The target is NosL from Cardiobacterium, possibly a single domain of it: MKTLITPLALALLLTACGDDKPTAAAEPVATIPTDARDYFNQMGVSDTGGSKGQVRRSDNGETLWFDSVRTTLTYLRLPETANQPLTAWVSAHDNAAQWLAVNDAWYVHTPEAPQLIGKDDYFPFADKAAAEKFAGEHQGKILRASDISEQELQL

The starting binder is a nanobody (VHH) of 120 residues: DVQLVESGGGLVQAGGSLGLSCAASGTISGENTMGWYRQAPGKQREMVATSLEDILIEYADSAKGRFTISRDNAKNTVYLQMNSLKPEDTAVYYCNYILHRGLEPPEQYWGQGTQVTVSS

In silico complex, binder last:
């Protein structure tokens, strides 16, 4: 699963990428590679609705992709990953080009999610007021990443 | 290496029910995602349902409300209960096993498939 090394990454002409110490300030990858697949279910990340996730290993700069907020947060909470040097972002619901650090986002969870995006998932926002408005419009509740436990992620 | 054995396919009348099972064996220690995919003649293989351990379950829209995925982790077995079957559910159903490797890319394995035929 080295789809991150395939066409899109090559299109960026990353001639400066050293293998050992590319520990530049962690920045999200702006564009999801067209062949990116969710780490857990191997579905194409761009093939489903809703917000997406990316997780970066600080030690080597590799990025893993996730087709939902649920799978992104689940990855971060696994025993073998929870204490590893990882940086993670989710795409904002009201601006898919904007990547939000997982712990900085305001999440809305609504029973209307399947109608809105085709699946049960969380809706990340950069701005609390935007999250509050969306929650009010869709009978949602507002959460932070710390409120979304493994039990909360259960269907 | 992981080996997957599907069972439970067959012929059923529209409106009927069918249960599939898939047992995983071999080098299976570690966390995983198991799932069901299907491929009808002339179509691409599509996801039906997946289960990340027993904590995150996802369904294709065509399966929601009719199909239920479940797991028995002690037996490393995944099940798909299919109710209210329609002729368009006719396909070869494949078991899928995705071994999580933490920081490394996962490994993916497929079963040989079991035929489900729904007659009108």
């Amino acid at each position: 699963m080295k789809t991150l090394i395939t066409p899109l990454a090559l299109a960026l002409l990353l001639t400066a990428c050293g293998d050992d110490k590319p520990t530049a300030a962690a920045e999200p990858v702006a564009t999801i590679p067209t062949d990116a697949r969710d780490y857990f279910n191997q579905m194409g990340v761009s093939d489903t609705g809703g917000s997406k996730g990316q997780v970066r290993r600080s030690d080597n700069g590799e990025t893993l992709w996730f087709d939902s907020v649920r799978t992104t947060l689940t990855y971060l909470r696994l025993p073998e990953t929870a204490n590893q040097p990882l940086t993670a972002w989710v795409s904002a619901h009201d601006n898919a080009a904007q990547w939000l650090a997982v712990n900085d986002a305001w999440y809305v969870h609504t029973p209307e999610a399947p109608q809105l995006i085709g699946k049960d998932d969380y809706f990340p926002f950069a701005d609390k007021a935007a999250a509050e408005k969306f929650a009010g419009e869709h009978q949602g509740k507002i959460l932070r990443a710390s409120d979304i436990s493994e039990q909360e992620l259960q269907l | 290496d992981v080996q997957l054995v599907e069972s439970g396919g067959g012929l059923v009348q529209a409106g009927g029910s069918l249960g599939l099972s898939c047992a995983a064996s071999g080098t299976i220690s570690g966390e995983n995602t198991m799932g069901w995919y299907r491929q009808a003649p002339g179509k691409q293989r599509e996801m039906v349902a997946t289960s990340l351990e027993d904590i995150l379950i996802e369904y294709a829209d065509s399966a929601k409300g009719r199909f239920t995925i479940s797991r028995d982790n002690a037996k490393n077995t995944v099940y798909l209960q299919m109710n209210s079957l329609k002729p368009e559910d006719t396909a070869v159903y494949y078991c899928n096993y995705i071994l999580h490797r933490g920081l490394e890319p996962p490994e993916q394995y497929w079963g040989q498939g079991t035929q489900v035929t729904v007659s009108s």

The site centres on the target loop from Y39 to M43. The binder's CDR3 lies along this loop and reaches target R57, Y75 and Q84, while CDR2 meets target F40, N41 and the helical residues T71 and T74. Binder T33 in CDR1 hydrogen-bonds to the backbone of target F40, and framework residue M47 rests against target M43.

All structures and outcomes described here are predictions of a structural model, plausible but untested by experiment. Numbering is sequential along each chain and follows no antibody scheme. Every edit is made in the binder, on the running best.

## Design 1: P106I

Binder P106 in CDR3 rests against target Y39. With isoleucine there, the design scores below the starting sequence. No reliable pose emerges, so the new contacts are unknown, but the proline ring may help hold the loop in shape beside the tyrosine.

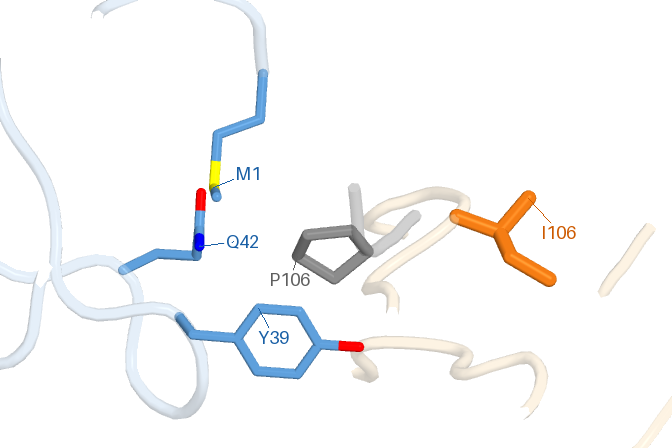
P106I laid onto the earlier pose near target Y39 and Q42, with the old side chain gray, the new one orange and target residues blue. These views use one predicted model apiece and draw its polar contacts as dashes; the text follows the consensus of the predictions, so the two can differ.

## Design 2: I98F

Phenylalanine replaces binder I98, a CDR3 residue that contacts target N41 and Q42. The modelled interface deteriorates sharply, and the binder cannot be placed with confidence. An aromatic ring is probably too bulky this close to the central target loop.

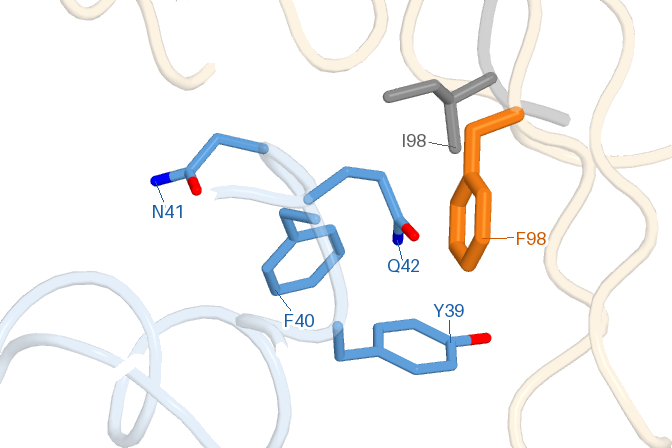
I98F with target Y39, F40, N41 and Q42.

## Design 3: I57V

Binder I57 in CDR2, which has no steady target contact, is shortened to valine. The design scores about level with the running best and is not kept. The valine only grazes target L155, suggesting that one methyl group matters little here.

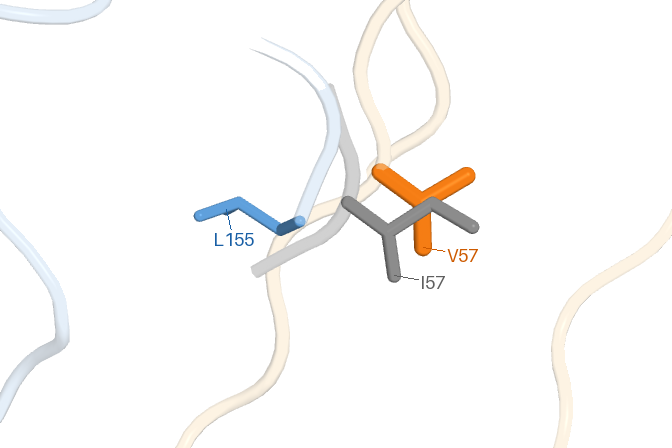
I57V with target L155.

## Design 4: E31H/L56D

Binder E31 in CDR1 sits near the like-charged target E80, and binder L56 in CDR2 lies against target R70 and T71. With histidine and aspartate in their places, the modelled interface improves, and E31H/L56D becomes the running best.

Binder H31 contacts target L78, while binder D56 still touches target T71 but brings its charge near target D67. Binder I55 gains a backbone hydrogen bond to target R70 and a contact with target L155. In exchange, binder L103 leaves target L86, and binder E104 loses its salt bridge to target R57. Relief of repulsion at position 31 is a plausible benefit, although neither edit is tested alone.

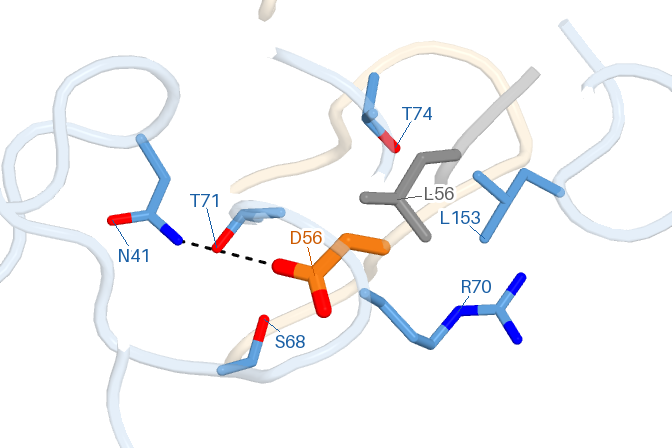
L56D with target N41, R70, T71 and T74.

## Design 5: L103Y

Binder L103 in CDR3 lies against target R57 and Q84, with a backbone hydrogen bond to the arginine. Tyrosine at this position scores far below the running best. It retains those contacts and adds a hydrogen bond to target Q84, while binder E104 loses its backbone bond to target Y39. These small changes do not explain so large a drop.

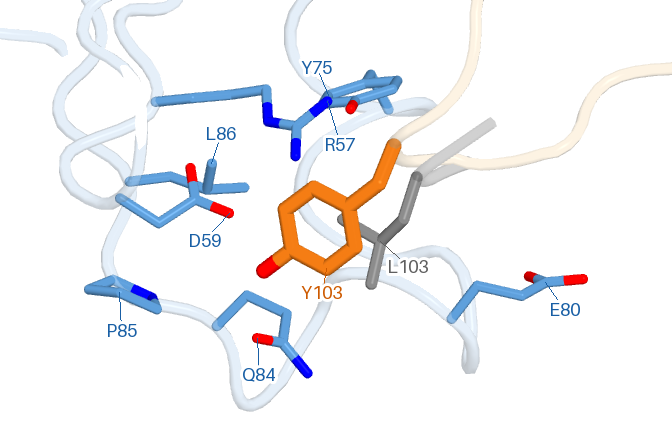
L103Y with target R57, Q84 and L86.

## Design 6: L52I/G102F

Binder L52 in CDR2 touches target F40, and the backbone of binder G102 in CDR3 hydrogen-bonds to target Y39 and Y75. Changing them to isoleucine and phenylalanine makes the modelled interface deteriorate severely, leaving no dependable pose. Glycine may be needed for the backbone to approach both tyrosines, but either edit could be responsible.

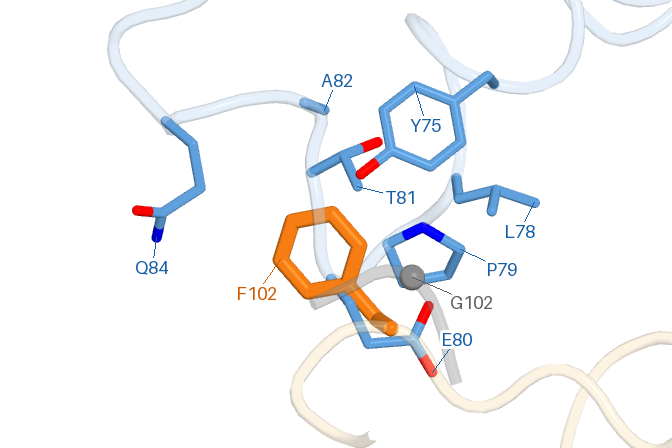
G102F laid onto the earlier pose, with target Y75, L78, E80 and T81.

## Design 7: E104Y

Tyrosine replaces binder E104 in CDR3, whose backbone hydrogen-bonds to target Y39. The result scores far below the running best, and its placement is uncertain. A backbone contact does not by itself explain this sensitivity to the side chain; the ring may alter the conformation of CDR3.

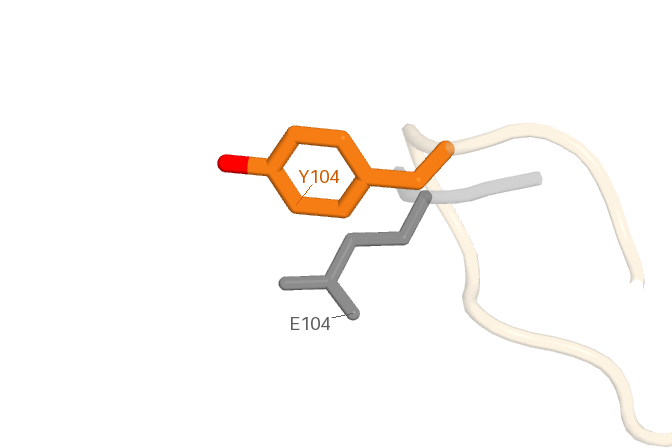
E104Y, with no target residue near enough to be drawn.

## Design 8: P106R

Binder P106, still resting on target Y39, is changed to arginine. The modelled interface deteriorates. The arginine contacts that tyrosine and hydrogen-bonds to its backbone, while binder E104 loses its own bond to the same residue. Since isoleucine also scores lower, the rigidity of proline probably matters more than an added contact.

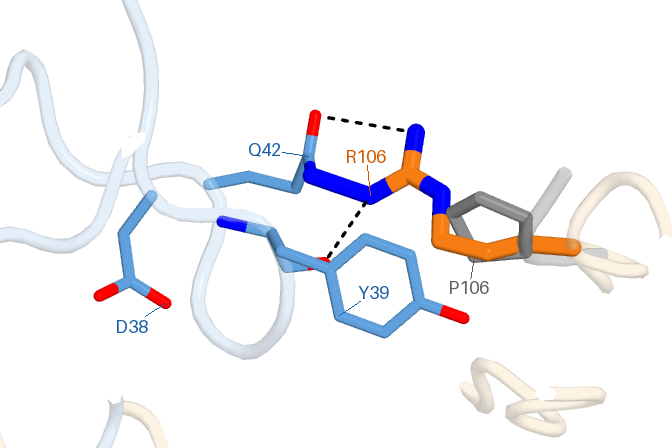
P106R with target D38, Y39 and Q42.

## Design 9: G102Y

This single edit puts tyrosine at binder G102, whose backbone bonds to target Y39 and Y75. The design scores far below the running best and yields no trustworthy pose. Together with design 6, this suggests that the loop either lacks room for an aromatic ring here or needs backbone angles that favor glycine.

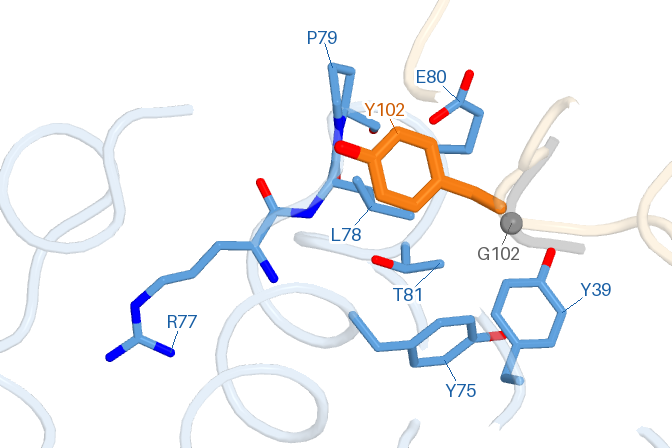
G102Y laid onto the earlier pose, with target Y39, Y75, L78 and E80.

## Design 10: E58R

Binder E58 in CDR2 touches target M43 and forms a salt bridge with target K119, while also lying near the acidic target D67. Reversing its charge with arginine improves the modelled interface, and E58R joins the running best.

Binder R58 forms a salt bridge with target D67, hydrogen-bonds to target S68 and lies along target N41 and M43. These gains appear to outweigh its proximity to the positive target K119. Nearby, binder D54 makes a backbone-to-backbone hydrogen bond with target L155, which binder I57 now also touches, and binder I55 trades target R70 and L155 for T74. The bond from binder E104 to target Y39 disappears here too, so its loss is unlikely to account for designs 5 and 8.

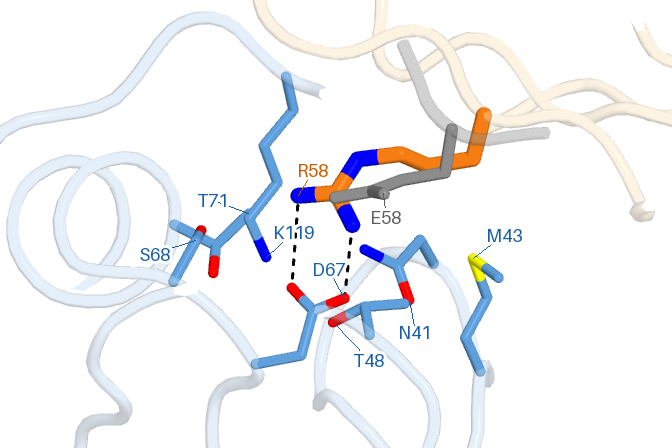
E58R with target N41, M43, D67, S68 and K119.

## Design 11: I57N/L103F

Asparagine replaces binder I57, now against target L155, and phenylalanine replaces binder L103, now against target R57, T81 and Q84. The pair scores below the running best.

Binder F103 keeps the leucine's contacts and also reaches target D59 and L86, but binder N57 finds no steady partner. Binder D54, I55 and D56 lose their contacts with target L155, T74 and T71, respectively. A looser CDR2 may contribute, though the ring at 103 could carry its own cost.

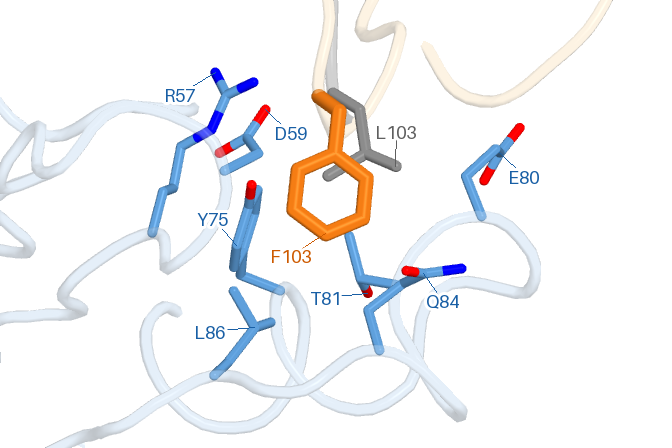
L103F with target R57, D59, T81, Q84 and L86.

## Design 12: D56F/L103I

Binder D56, which hydrogen-bonds to target N41 and touches target T71, becomes phenylalanine, while binder L103 beside target R57, T81 and Q84 becomes isoleucine. The modelled interface deteriorates greatly, with no reliable placement. Loss of the polar group at 56 or branching nearer the backbone at 103 could be the cause, and the two cannot be separated.

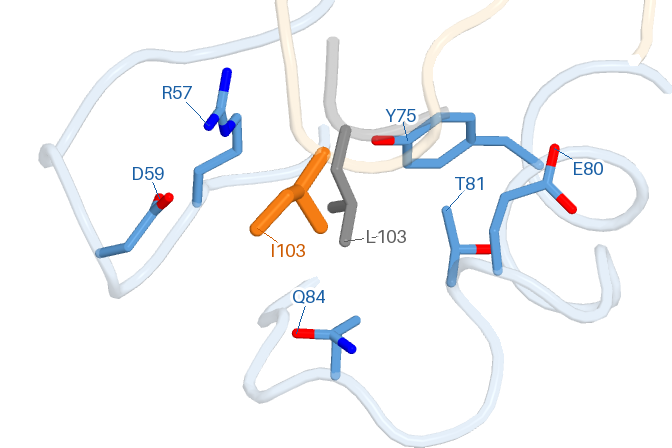
L103I with target R57, T81 and Q84.

## Design 13: T50D/L52R

Two charges enter CDR2, at binder T50, which brushes target N41, and binder L52, which leans on target F40. This design scores far below the running best, and its contacts cannot be assigned. Burying charged groups near a phenylalanine is probably costly, because they must shed water to get there.

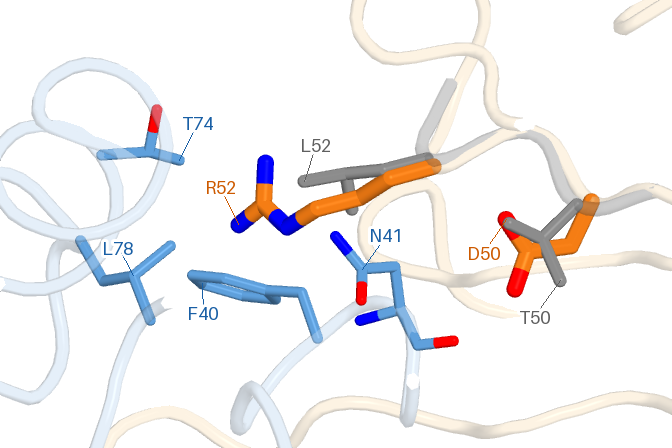
T50D/L52R laid onto the earlier pose, with target F40, N41, T74 and L78.

## Design 14: I57F/L103T

Binder I57, against target L155, grows to phenylalanine, and binder L103, against target R57, T81 and Q84, shrinks to threonine. A large deterioration of the modelled interface follows.

Binder F57 makes no lasting contact, and binder T103 exchanges all the leucine's contacts for a backbone hydrogen bond to target Y39. Binder E104 now touches target E62, and the neighbouring CDR2 contacts lost in design 11 are lost again. Both loops appear to shift, so neither edit can be blamed alone.

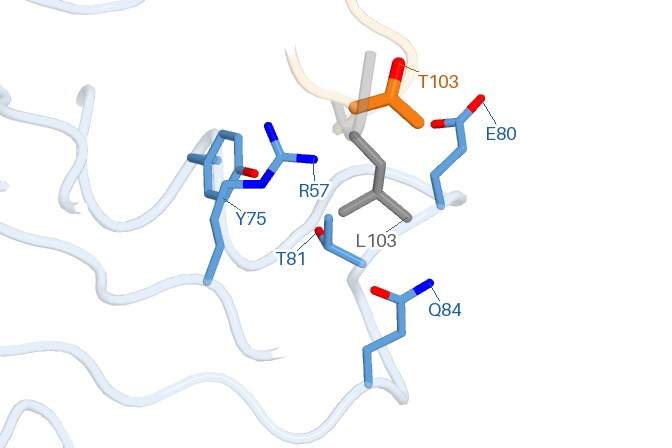
L103T with target R57, Y75, T81 and Q84.

## Design 15: L103N

Binder L103, in contact with target R57, T81 and Q84, is changed to the similarly shaped but polar asparagine. The design scores below the running best. Asparagine keeps the backbone bond to target R57 and both touches and hydrogen-bonds to target Q84, but gives up the packing against target R57 and T81. The new bond seemingly does not repay the lost nonpolar contact.

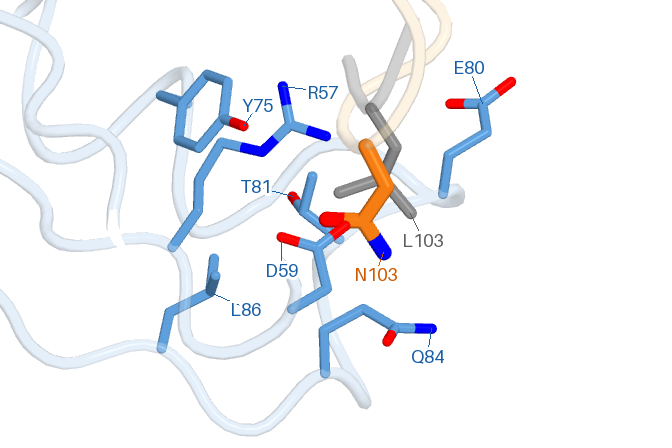
L103N with target R57, T81 and Q84.

## Design 16: L52G/R101N

Glycine replaces binder L52, next to target F40, and asparagine replaces binder R101 in CDR3, which only skims target Y39 and E80. The modelled interface deteriorates steeply, and no pose is convincing. Removing the side chain that covers target F40 is a likely cause, although R101N may contribute.

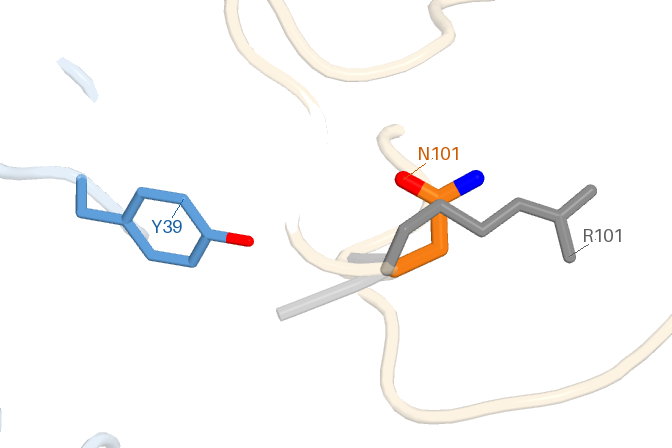
R101N laid onto the earlier pose, with target Y39.

## Design 17: I55L/L103F

Binder I55 in CDR2, resting on target T74, becomes leucine, and binder L103, beside target R57, T81 and Q84, becomes phenylalanine. The combination scores far below the running best.

Binder L55 contacts target Q154 instead, while binder F103 adds target L86 to the leucine's partners. Design 11 shares L103F and falls less, which suggests that I55L is the more harmful companion edit. The contacts do not account for the size of the drop.

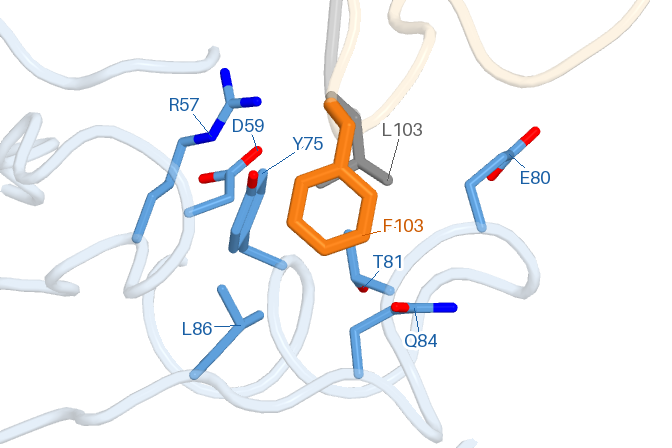
L103F with target R57, T81, Q84 and L86.

## Design 18: L52F/R101L

Phenylalanine replaces binder L52, against target F40, and leucine replaces binder R101, in slight contact with target Y39 and E80. The design scores far above the running best, and both edits are kept.

Binder F52 spans target F40 and T74, while binder L101 stays as peripheral as the arginine. Binder T50 gains a hydrogen bond to the backbone of target N41. Fuller packing by the ring is a reasonable explanation, but neither edit is isolated. The contacts of binder D54, I55 and D56 with target L155, T74 and T71 vanish, so their loss alone probably does not explain designs 11 and 14.

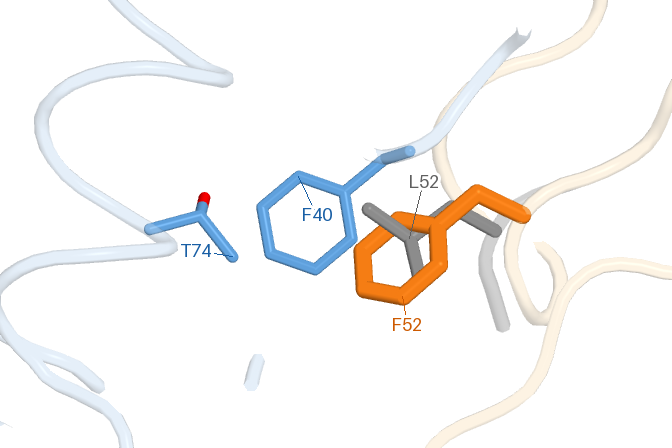
L52F with target F40 and T74.

## The final design

The overall best is design 18, which carries E31H/L52F/L56D/E58R/R101L and scores far above the start, with a confidently predicted interface.

Its sequence is: DVQLVESGGGLVQAGGSLGLSCAASGTISGHNTMGWYRQAPGKQREMVATSFEDIDIRYADSAKGRFTISRDNAKNTVYLQMNSLKPEDTAVYYCNYILHLGLEPPEQYWGQGTQVTVSS

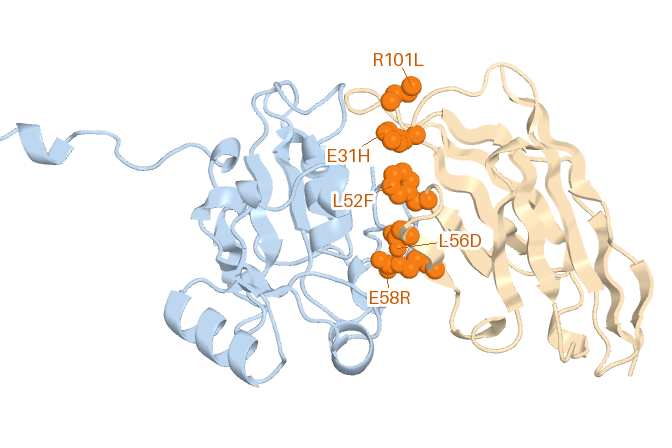
The whole final complex, with the target pale blue, the binder pale orange and the side chains that differ from the start as orange spheres.

## What the target wants from a binder

The predictions favor a binder that encloses the target's Y39 to M43 loop. In CDR2 they favor arginine at 58 to pair with target D67, the only improvement traced to a single edit. The best design also has phenylalanine at 52 against target F40 and T74, and small polar residues at 50 and 56 that hydrogen-bond to target N41. Binder H31 beside target L78 and the peripheral binder L101 are favored too, but like binder F52 and D56, they are supported only as members of pairs.

In CDR3 the predictions favor the original shapes: isoleucine at 98 against target Q42, glycine at 102 bonding to target Y39 and Y75, leucine at 103 beside target T81 and Q84, and proline at 106 on target Y39. Binder T33, M47 and H100 also hold the central loop, but are never varied.

The predictions disfavor aromatic residues at binder positions 98, 102, 103 and 104, and the combined introduction of charges at 50 and 52. Every design that replaces binder L103 or P106 scores lower, even when it adds a hydrogen bond, so fit and loop shape appear to count for more there than extra contacts.